Side-chain substitutions in a minibinder against a protein adenylyltransferase

The target was a protein adenylyltransferase, an enzyme that attaches AMP to other proteins. Its site comprised an exposed strand, neighboring loops and a helical surface mixing hydrophobic and charged side chains.

Target sequence: MKNEELLSKKRAIELWDKNIIALFEVGTFKGLCQIHQYLFQDIFEFAGEIRNVNLSKGNFRFAPILFLKENLIIIEKMPENTFDEIIEKYVEMNVAHPFREGNGRSMRIWLDLILKKNLKLCIDWSKVDKFEYLQAMERSPVNSLEIKHLLKSALTDDINNRQVYMRGIQNSYYYENLYNYDIYKLDE

Starting binder sequence: EEEKEVEYSPEDKKLFKALEPFVASIINDGGDDGDDGDRIAEFLLKLANRIIAIIYKIRDEIKKKQ

This is the structural model for those sequences.
């Protein structure tokens, strides 16, 4: 019915403005499903649901569905005590790629929650170049140093700043080639 | 660049299915042995994921040249 980008961006604004995000689990797969469900309900039939098909991006094959649940069990047990540990967890969740679509957008919010809970930090995504981010993520299953350095350089302790969050959502969608709606104009 | 659905051959699916109890055993045994067991299970699963991805990357490149 409505445009995927438009509706899900409005849903992302609501997560902050209505403090809905505070209702979700932090760092678990259930929490990731809660984010995905909220963003994509009435857009994707599979909103909040683990995929039942195998996926690739380019030549990279994500976790086979036969082992996907086992991957998720292990990922949930990964430590969250340091920035490096949290990024390793984020990298492994990307390798798992649990949804048919919307993995990137939901996972960046999931990462935001983990960083805020454990470190009182967040990423200012407006400081993270799209090309550098996508390349670092593509390489991250083999070598995560590049994505760790890139995201560490964008850390801020300004975790309650709505503008940082809003810029983050805009850039998160831009990484997915969804740039037809300015999130600040949806705020009207 | 875009996320695509992929299909594994019947032979590959049969192999993955045969490995399923072994993967489950690694997860369960690792979790029961505390942090050391969890880290071993994590390492093995990470390795398996990457080996699978590399094998199919090579096979996809070979098919592209045919």
């Amino acid at each position: 019915m409505k445009n995927e980008e438009l509706l899900s961006k409005k849903r992302a604004i609501e997560l902050w403005d209505k403090n809905i995000i505070a209702l979700f689990e932090v760092g678990t797969f259930k929490g990731l499903c809660q984010i995905h469900q909220y963003l994509f309900q009435d857009i994707f039939e599979f909103a909040g649901e683990i995929r039942n098909v195998n996926l690739s991006k380019g030549n990279f094959r994500f976790a086979p569905i036969l082992f996907l649940k086992e991957n998720l069990i292990i990922i949930e047990k990964m430590p969250e005590n340091t920035f490096d540990e949290i990024i390793e967890k984020y990298v492994e969740m990307n390798v798992a790629h649990p949804f048919r679509e919307g993995n990137g957008r939901s996972m960046r919010i999931w990462l935001d929650l983990i960083l805020k809970k454990n470190l009182k930090l967040c990423i200012d995504w407006s400081k993270v170049d799209k090309f550098e981010y996508l390349q670092a993520m593509e390489r991250s299953p083999v070598n995560s140093l590049e994505i760790k350095h890139l995201l560490k350089s964008a850390l801020t302790d300004d975790i309650n700043n709505r503008q940082v969050y809003m810029r983050g959502i805009q850039n998160s969608y831009y990484y997915e080639n969804l740039y037809n709606y300015d999130i600040y104009k949806l705020d009207e | 660049e875009e996320e695509k659905e992929v299909e594994y051959s019947p032979e590959d699916k049969k192999l993955f299915k045969a490995l399923e109890p072994f993967v489950a055993s690694i997860i369960n045994d690792g979790g029961d042995d505390g942090d050391d067991g969890d880290r071993i299970a994590e390492f093995l699963l990470k390795l398996a994921n990457r080996i699978i991805a590399i094998i199919y990357k090579i096979r996809d490149e070979i098919k592209k040249k045919q």

The 66-residue binder laid a short strand alongside target Asn54 to Ser56 and set two helices against the surface around target Pro64, Phe67 and Ile74. Nothing was measured in the laboratory, so every structure and outcome here is a computed prediction. Each mutant carried two binder substitutions and was compared with the parent, the best design up to that point.

The first mutant combined Glu42Val and Tyr56Trp in the second helix, where Glu42 had rested on target Ile74 and Met78, and Tyr56 on target Arg61. Predicted affinity was essentially unchanged, and the parent stayed. Both new side chains kept the same partners, suggesting some tolerance at these positions.

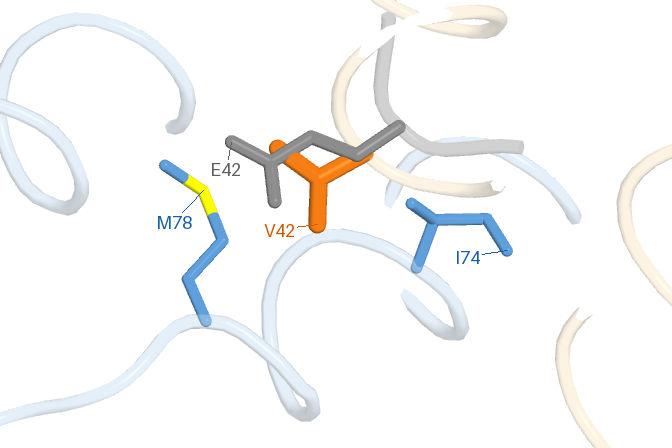
Binder Glu42Val beside target Ile74 and Met78, with the old side chain gray, the new one orange and target residues blue. Dashes in these pictures mark polar contacts in a single prediction; some don't hold up in repeat predictions, and the text doesn't count them.

Glu3Lys was paired with Tyr56Leu. Strand residue Glu3 had hydrogen-bonded to target His97, while Tyr56 lay against target Arg61. The mutant ranked lower. Both contacts survived, although binder Ala53 left target Phe60. Leucine may cover the flat end of an arginine less well than an aromatic ring does, but the charge reversal could also have been responsible.

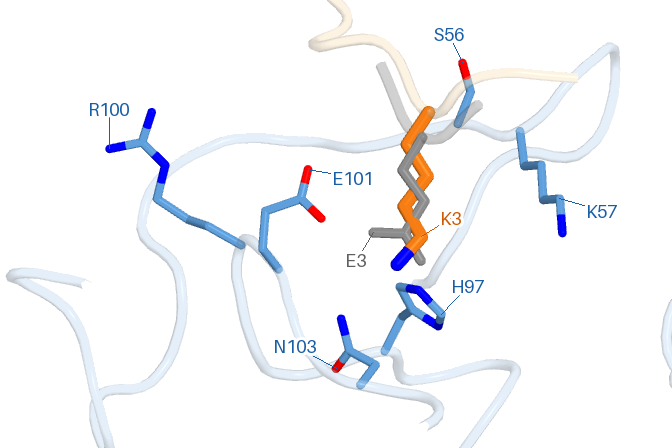
Binder Glu3Lys near target Lys57, His97 and Arg100.

Glu5Asn and Ile27Pro replaced a strand residue touching target Val53 and a first-helix residue touching target Glu70, Ile73 and Ile74. The predicted effect was negative, and the binder could not be placed reliably. Proline lacks the backbone NH needed for helical hydrogen bonding and may have distorted the helix.

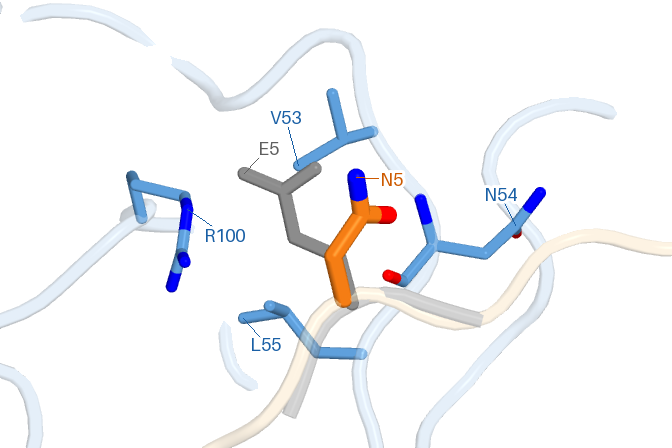
Binder Glu5Asn near target Val53, Leu55 and Arg100.

Glu5Met came with Arg50Lys. Glu5 had leaned on target Val53, while Arg50, in the second helix, formed a salt bridge with target Glu92 and a hydrogen bond to the backbone of target Pro141. Predicted affinity fell, leaving the binding arrangement uncertain. Lysine keeps the charge but may not bridge these partners as arginine's broad guanidinium group can.

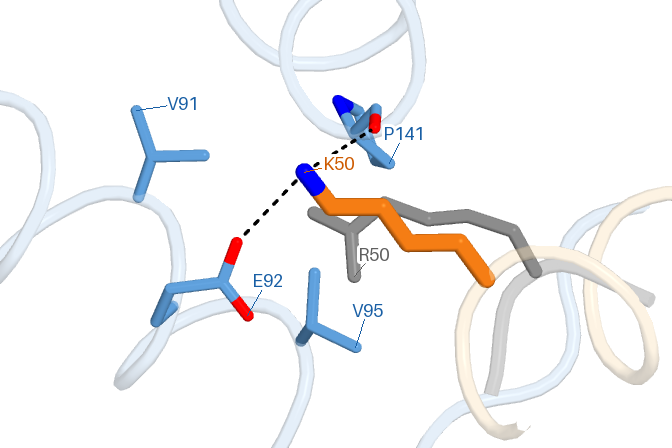
Binder Arg50Lys with target Glu92, Val95 and Pro141.

Glu3Ser and Val6Leu altered the residue bonded to target His97 and a loop residue nestled against target Asn54, Leu55 and Arg61. This was a poorer predicted binder. Leu6 kept the backbone hydrogen bond to target Asn54 and also reached target Ser56, but Ser3 only grazed the surface. Serine was perhaps too small to make useful contact there.

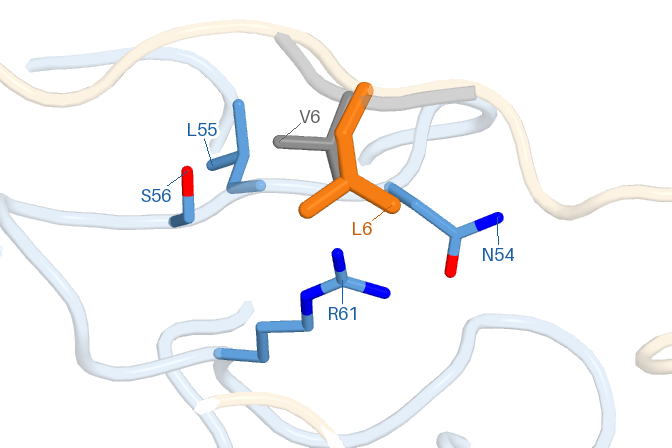
Binder Val6Leu among target Asn54, Leu55, Ser56 and Arg61.

Lys4Phe was tested with Phe16Ser. Lys4 had paired its backbone with target Ser56, and Phe16, in the first helix, had covered target Pro64 and Phe67. The mutant came out far behind in the prediction, with no dependable placement. Stripping a large hydrophobic group from that patch was a plausible cause, though the strand substitution may have contributed.

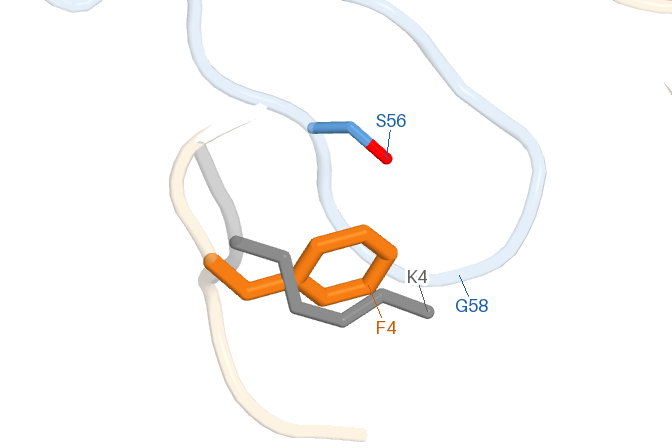
Binder Lys4Phe beside target Ser56 and Gly58.

Tyr8Leu and Glu42Asn changed a loop aromatic lying on target Asn54 and Arg61 and the glutamate over target Ile74 and Met78. The pair ranked lower, and its position on the target was unresolved. Since position 42 had accepted valine, suspicion fell on the lost ring, although asparagine is also less suited to helices.

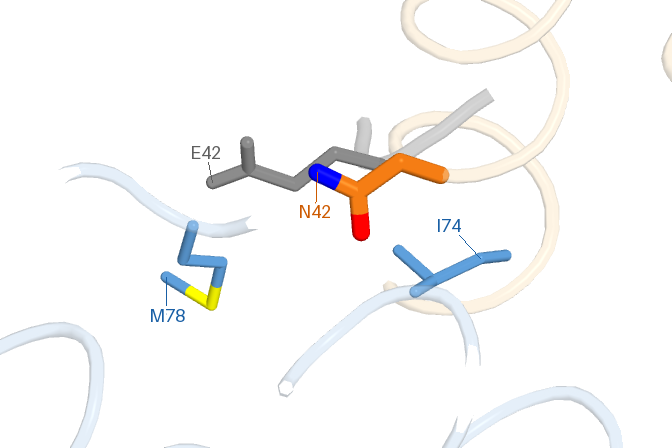
Binder Glu42Asn next to target Ile74 and Met78.

Glu5Tyr and Arg50Phe put aromatic rings in place of the residue touching target Val53 and the one linking target Glu92 and Pro141. Predicted affinity dropped, and no trustworthy complex emerged. Phenylalanine can supply neither a salt bridge nor a side-chain hydrogen bond, which probably mattered at position 50.

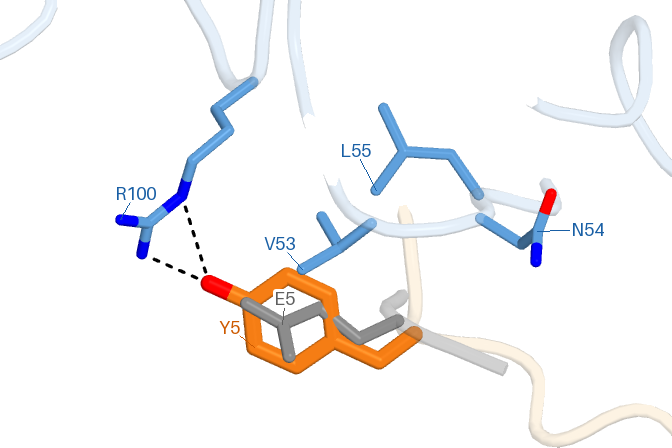
Binder Glu5Tyr near target Val53, Leu55 and Arg100.

Asp38Asn and Leu45Ile both lay in the second helix, where Asp38 had formed a salt bridge with target Lys77 and Leu45 had touched target Asn71 and Ile74. The predicted effect was neutral, so the parent was retained. Ile45 kept those neighbors while Asn38 lost the bridge, suggesting that this ion pair contributed little.

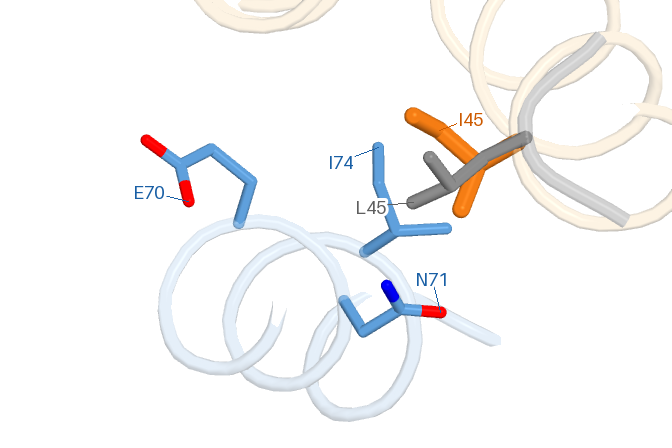
Binder Leu45Ile with target Glu70, Asn71 and Ile74.

Val6Tyr was combined with Asn49Trp. Val6 had sat against target Asn54, Leu55 and Arg61, and second-helix Asn49 had hydrogen-bonded to target Asn71 and touched target Val95. The mutant came out behind in the prediction and lacked a well-defined binding mode. Either large ring may have crowded the interface.

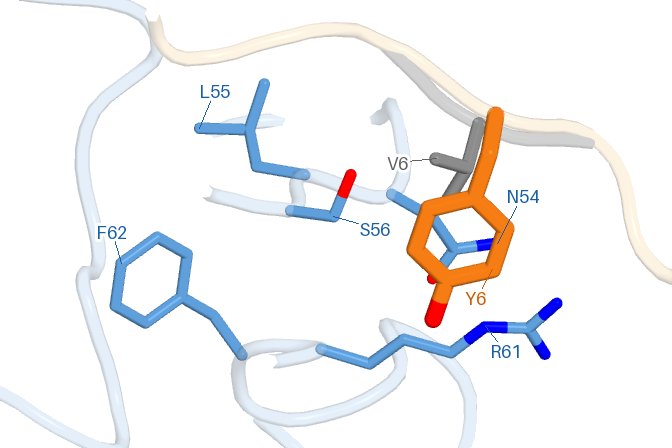
Binder Val6Tyr near target Asn54, Leu55, Arg61 and Phe62.

Glu2Lys and Asn49Ile changed a residue that merely brushed target Ser56 to Gly58 and the asparagine bonded to target Asn71. Predicted affinity rose, and this mutant became the parent. Lys2 remained peripheral, whereas Ile49 settled against target Ala63, Pro64 and Asn71. Binder Tyr8 and Leu45 also reached target Pro64 and Phe67, respectively, while the salt bridges from binder Asp38 and Asp60 disappeared. A compact hydrophobic side chain probably suited this largely nonpolar patch, though it was not tested alone.

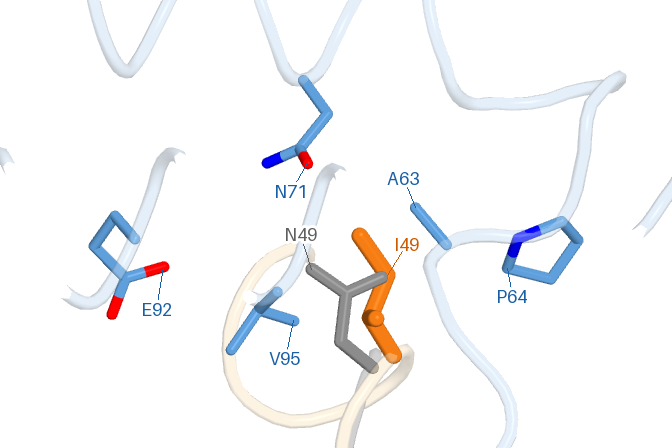
Binder Asn49Ile among target Ala63, Pro64, Asn71 and Val95.

Glu3Ile was paired with Ile27Arg. In the new parent, Glu3 still bonded to target His97, and Ile27 touched target Glu70 and Ile73. The result was a better predicted binder, and both substitutions were carried forward. Ile3 lay against target Leu55, Lys57 and Phe62, and Arg27 formed a salt bridge with target Glu70. Either could explain the gain: isoleucine favors strands and offers a branched nonpolar surface that lysine and serine lack, while arginine complements an acid.

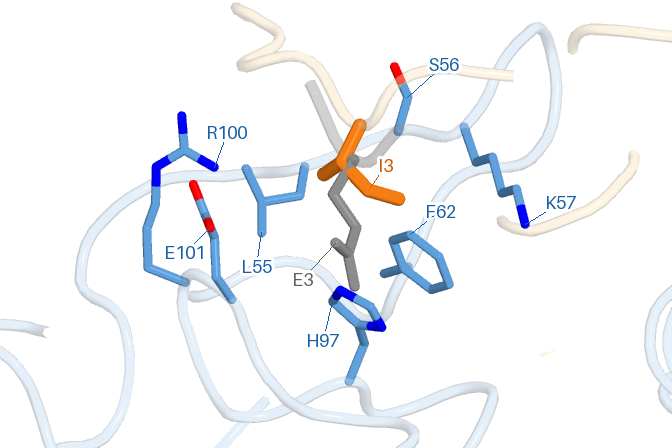
Binder Glu3Ile with target Leu55, Lys57, Phe62 and His97.

Glu1Met and Phe16Met replaced the terminal residue, which scarcely reached target Lys57, and the ring over target Pro64 and Phe67. Predicted affinity fell sharply. Met16 kept both partners and Met1 lay on target Lys57 and Gly58. Elsewhere, binder Arg50, Ala53 and Ile54 lost contacts with target Glu88, Arg61 and Phe60, respectively, while binder Glu7 and Tyr8 gained some. The local contacts did not explain so large a drop.

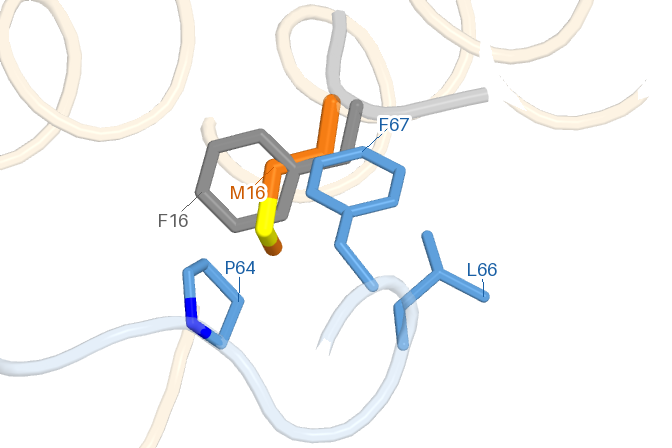
Binder Phe16Met against target Pro64, Leu66 and Phe67.

Glu1Met was then combined with Glu61Lys. Glu1 had only skimmed target Lys57, and Glu61, late in the second helix, had no consistent partner. This mutant ranked far lower. Met1 again lay on target Lys57 and Gly58, Lys61 grazed target Asn59, and the same distant contacts shifted. The shared pattern implicated Glu1Met, perhaps through loss of an acid near target Lys57, and weakened the case against Met16.

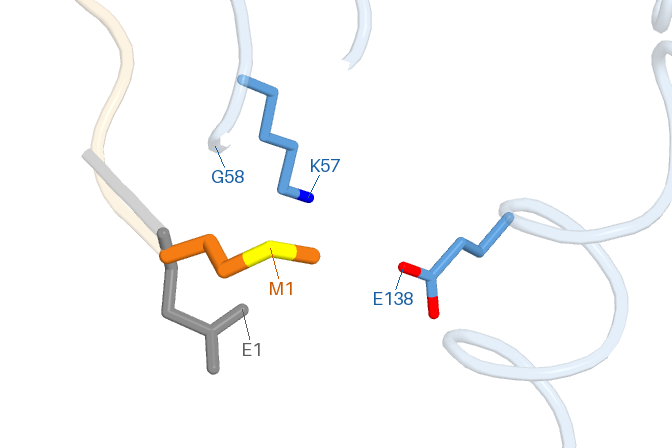
Binder Glu1Met near target Lys57, Gly58 and Glu138.

Ile26Phe accompanied Arg50Lys. First-helix Ile26 had touched target Glu70 and Ile74, and Arg50 now engaged target Glu88 as well as Glu92 and Pro141. The predicted effect was negative. Phe26 kept only target Ile74, and Lys50 retained the bridge to target Glu92 but lost the Glu88 bridge and the hydrogen bond to Pro141. This again suggested that positive charge alone could not replace arginine.

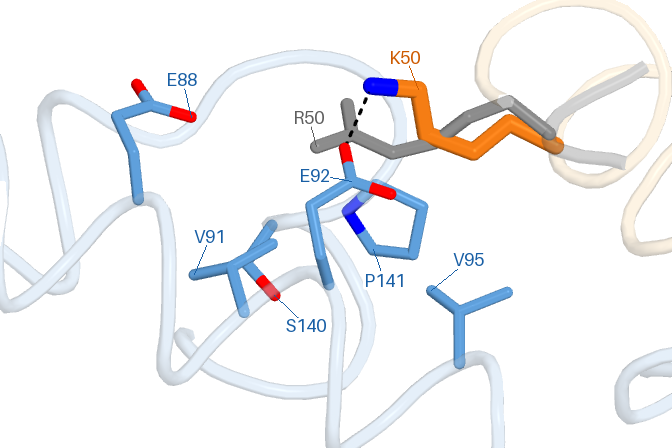
Binder Arg50Lys with target Glu88, Glu92 and Pro141.

Glu20Leu was tested with Glu42Asp. Glu20, in the first helix, had no persistent contact in this parent, while Glu42 touched target Ile74 and formed a salt bridge with target Lys77. The mutant came out ahead in the prediction and became the parent. Asp42 preserved both interactions, and Leu20 reached target Phe67 as binder Val23 withdrew from it. Binder Glu7 and Tyr8 also gained contacts with target Arg61. Trading an idle charge for hydrophobic contact seemed the likelier benefit, although the pair was never separated.

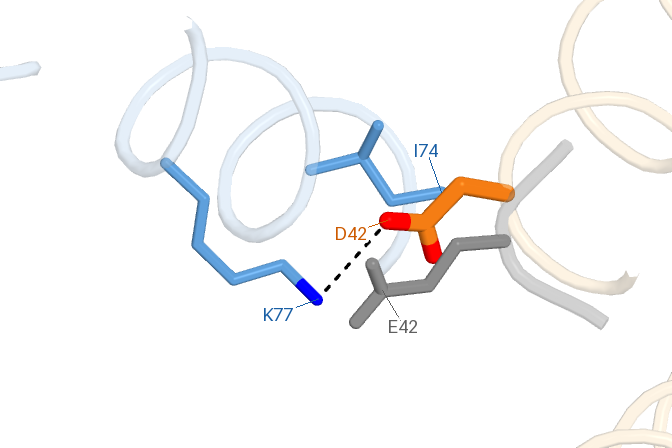
Binder Glu42Asp beside target Ile74 and Lys77.

Glu61Lys and Lys64Glu swapped charges near the binder's C-terminus, where both residues had been in marginal contact with target Asn59. The mutant ranked about level with the parent and was not kept. Both contacts stayed marginal, and binder Asp60 regained a salt bridge with target Arg61 without evident benefit. The tolerance of Lys61 here further implicated Glu1Met in the earlier drop.

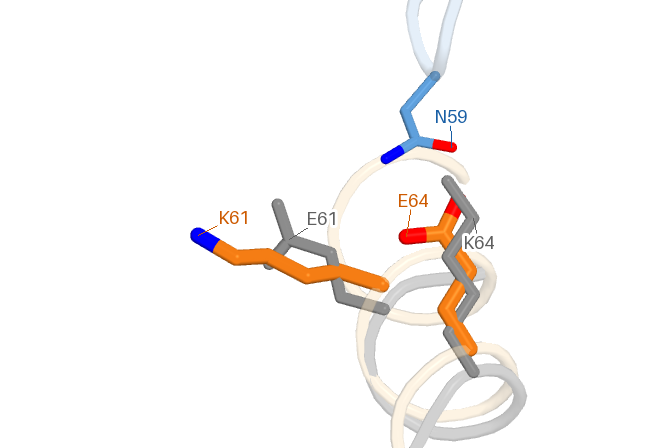
Binder Lys64Glu and Glu61Lys near target Asn59.

Glu5Phe was paired with Ala53Leu. Glu5 now formed a salt bridge with target Arg100 besides touching Val53, and second-helix Ala53 sat against target Phe60. Predicted affinity fell. Phe5 touched target Val53, Leu55 and Arg100 but gave up the bridge. Leu53 met target Arg61 and Phe62 instead of Phe60, and binder Ile49 lost target Pro64. The missing charge, or extra bulk displacing the helix, may have been responsible.

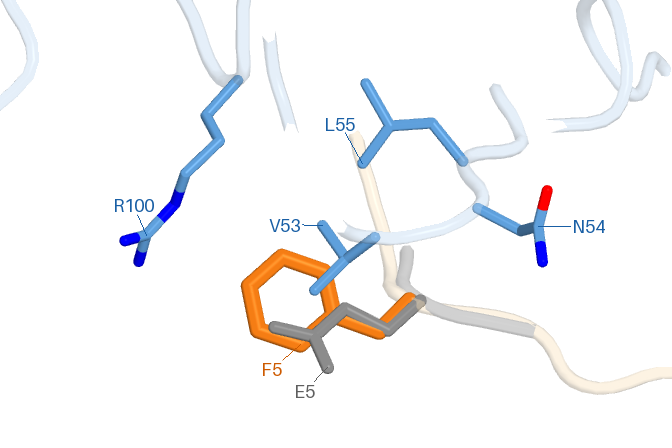
Binder Glu5Phe with target Val53, Leu55 and Arg100.

The best design carried Glu2Lys, Glu3Ile, Glu20Leu, Ile27Arg, Glu42Asp and Asn49Ile. It ranked far higher than the starting binder and had a confidently predicted interface.

Final binder sequence: EKIKEVEYSPEDKKLFKALLPFVASIRNDGGDDGDDGDRIADFLLKLAIRIIAIIYKIRDEIKKKQ

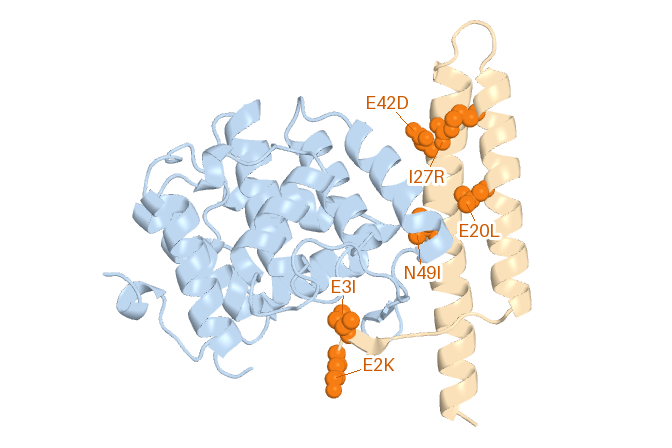
The final complex, with the target pale blue, the binder pale orange and side chains that differ from the start as orange spheres.

Overall, the predictions favored hydrophobic coverage of target Pro64 and Phe67, supplied by binder Phe16, Leu19, Leu20, Leu45, Ile49 and Ile52. They also favored a strand paired through the backbones of binder Lys4 and Val6 with target Ser56 and Asn54, with a branched hydrophobe at position 3 against target Leu55 and Phe62. Aromatic rings at positions 8 and 56 lay on target Arg61, and a small residue at 53 fitted against target Phe60.

Around this core, the favored designs matched charges: binder Arg50 with target Glu92 and the backbone of Pro141, binder Glu5 with target Arg100, binder Arg27 with target Glu70, and binder Asp42 with target Lys77. Every mutant replacing Glu1, Glu5, Phe16 or Arg50 ranked lower, as did those with proline at 27, tryptophan at 49 or larger residues at 6 or 53. The predictions argued for avoiding those changes, with the caution that substitutions were always tested in pairs, so each positional preference remained an inference.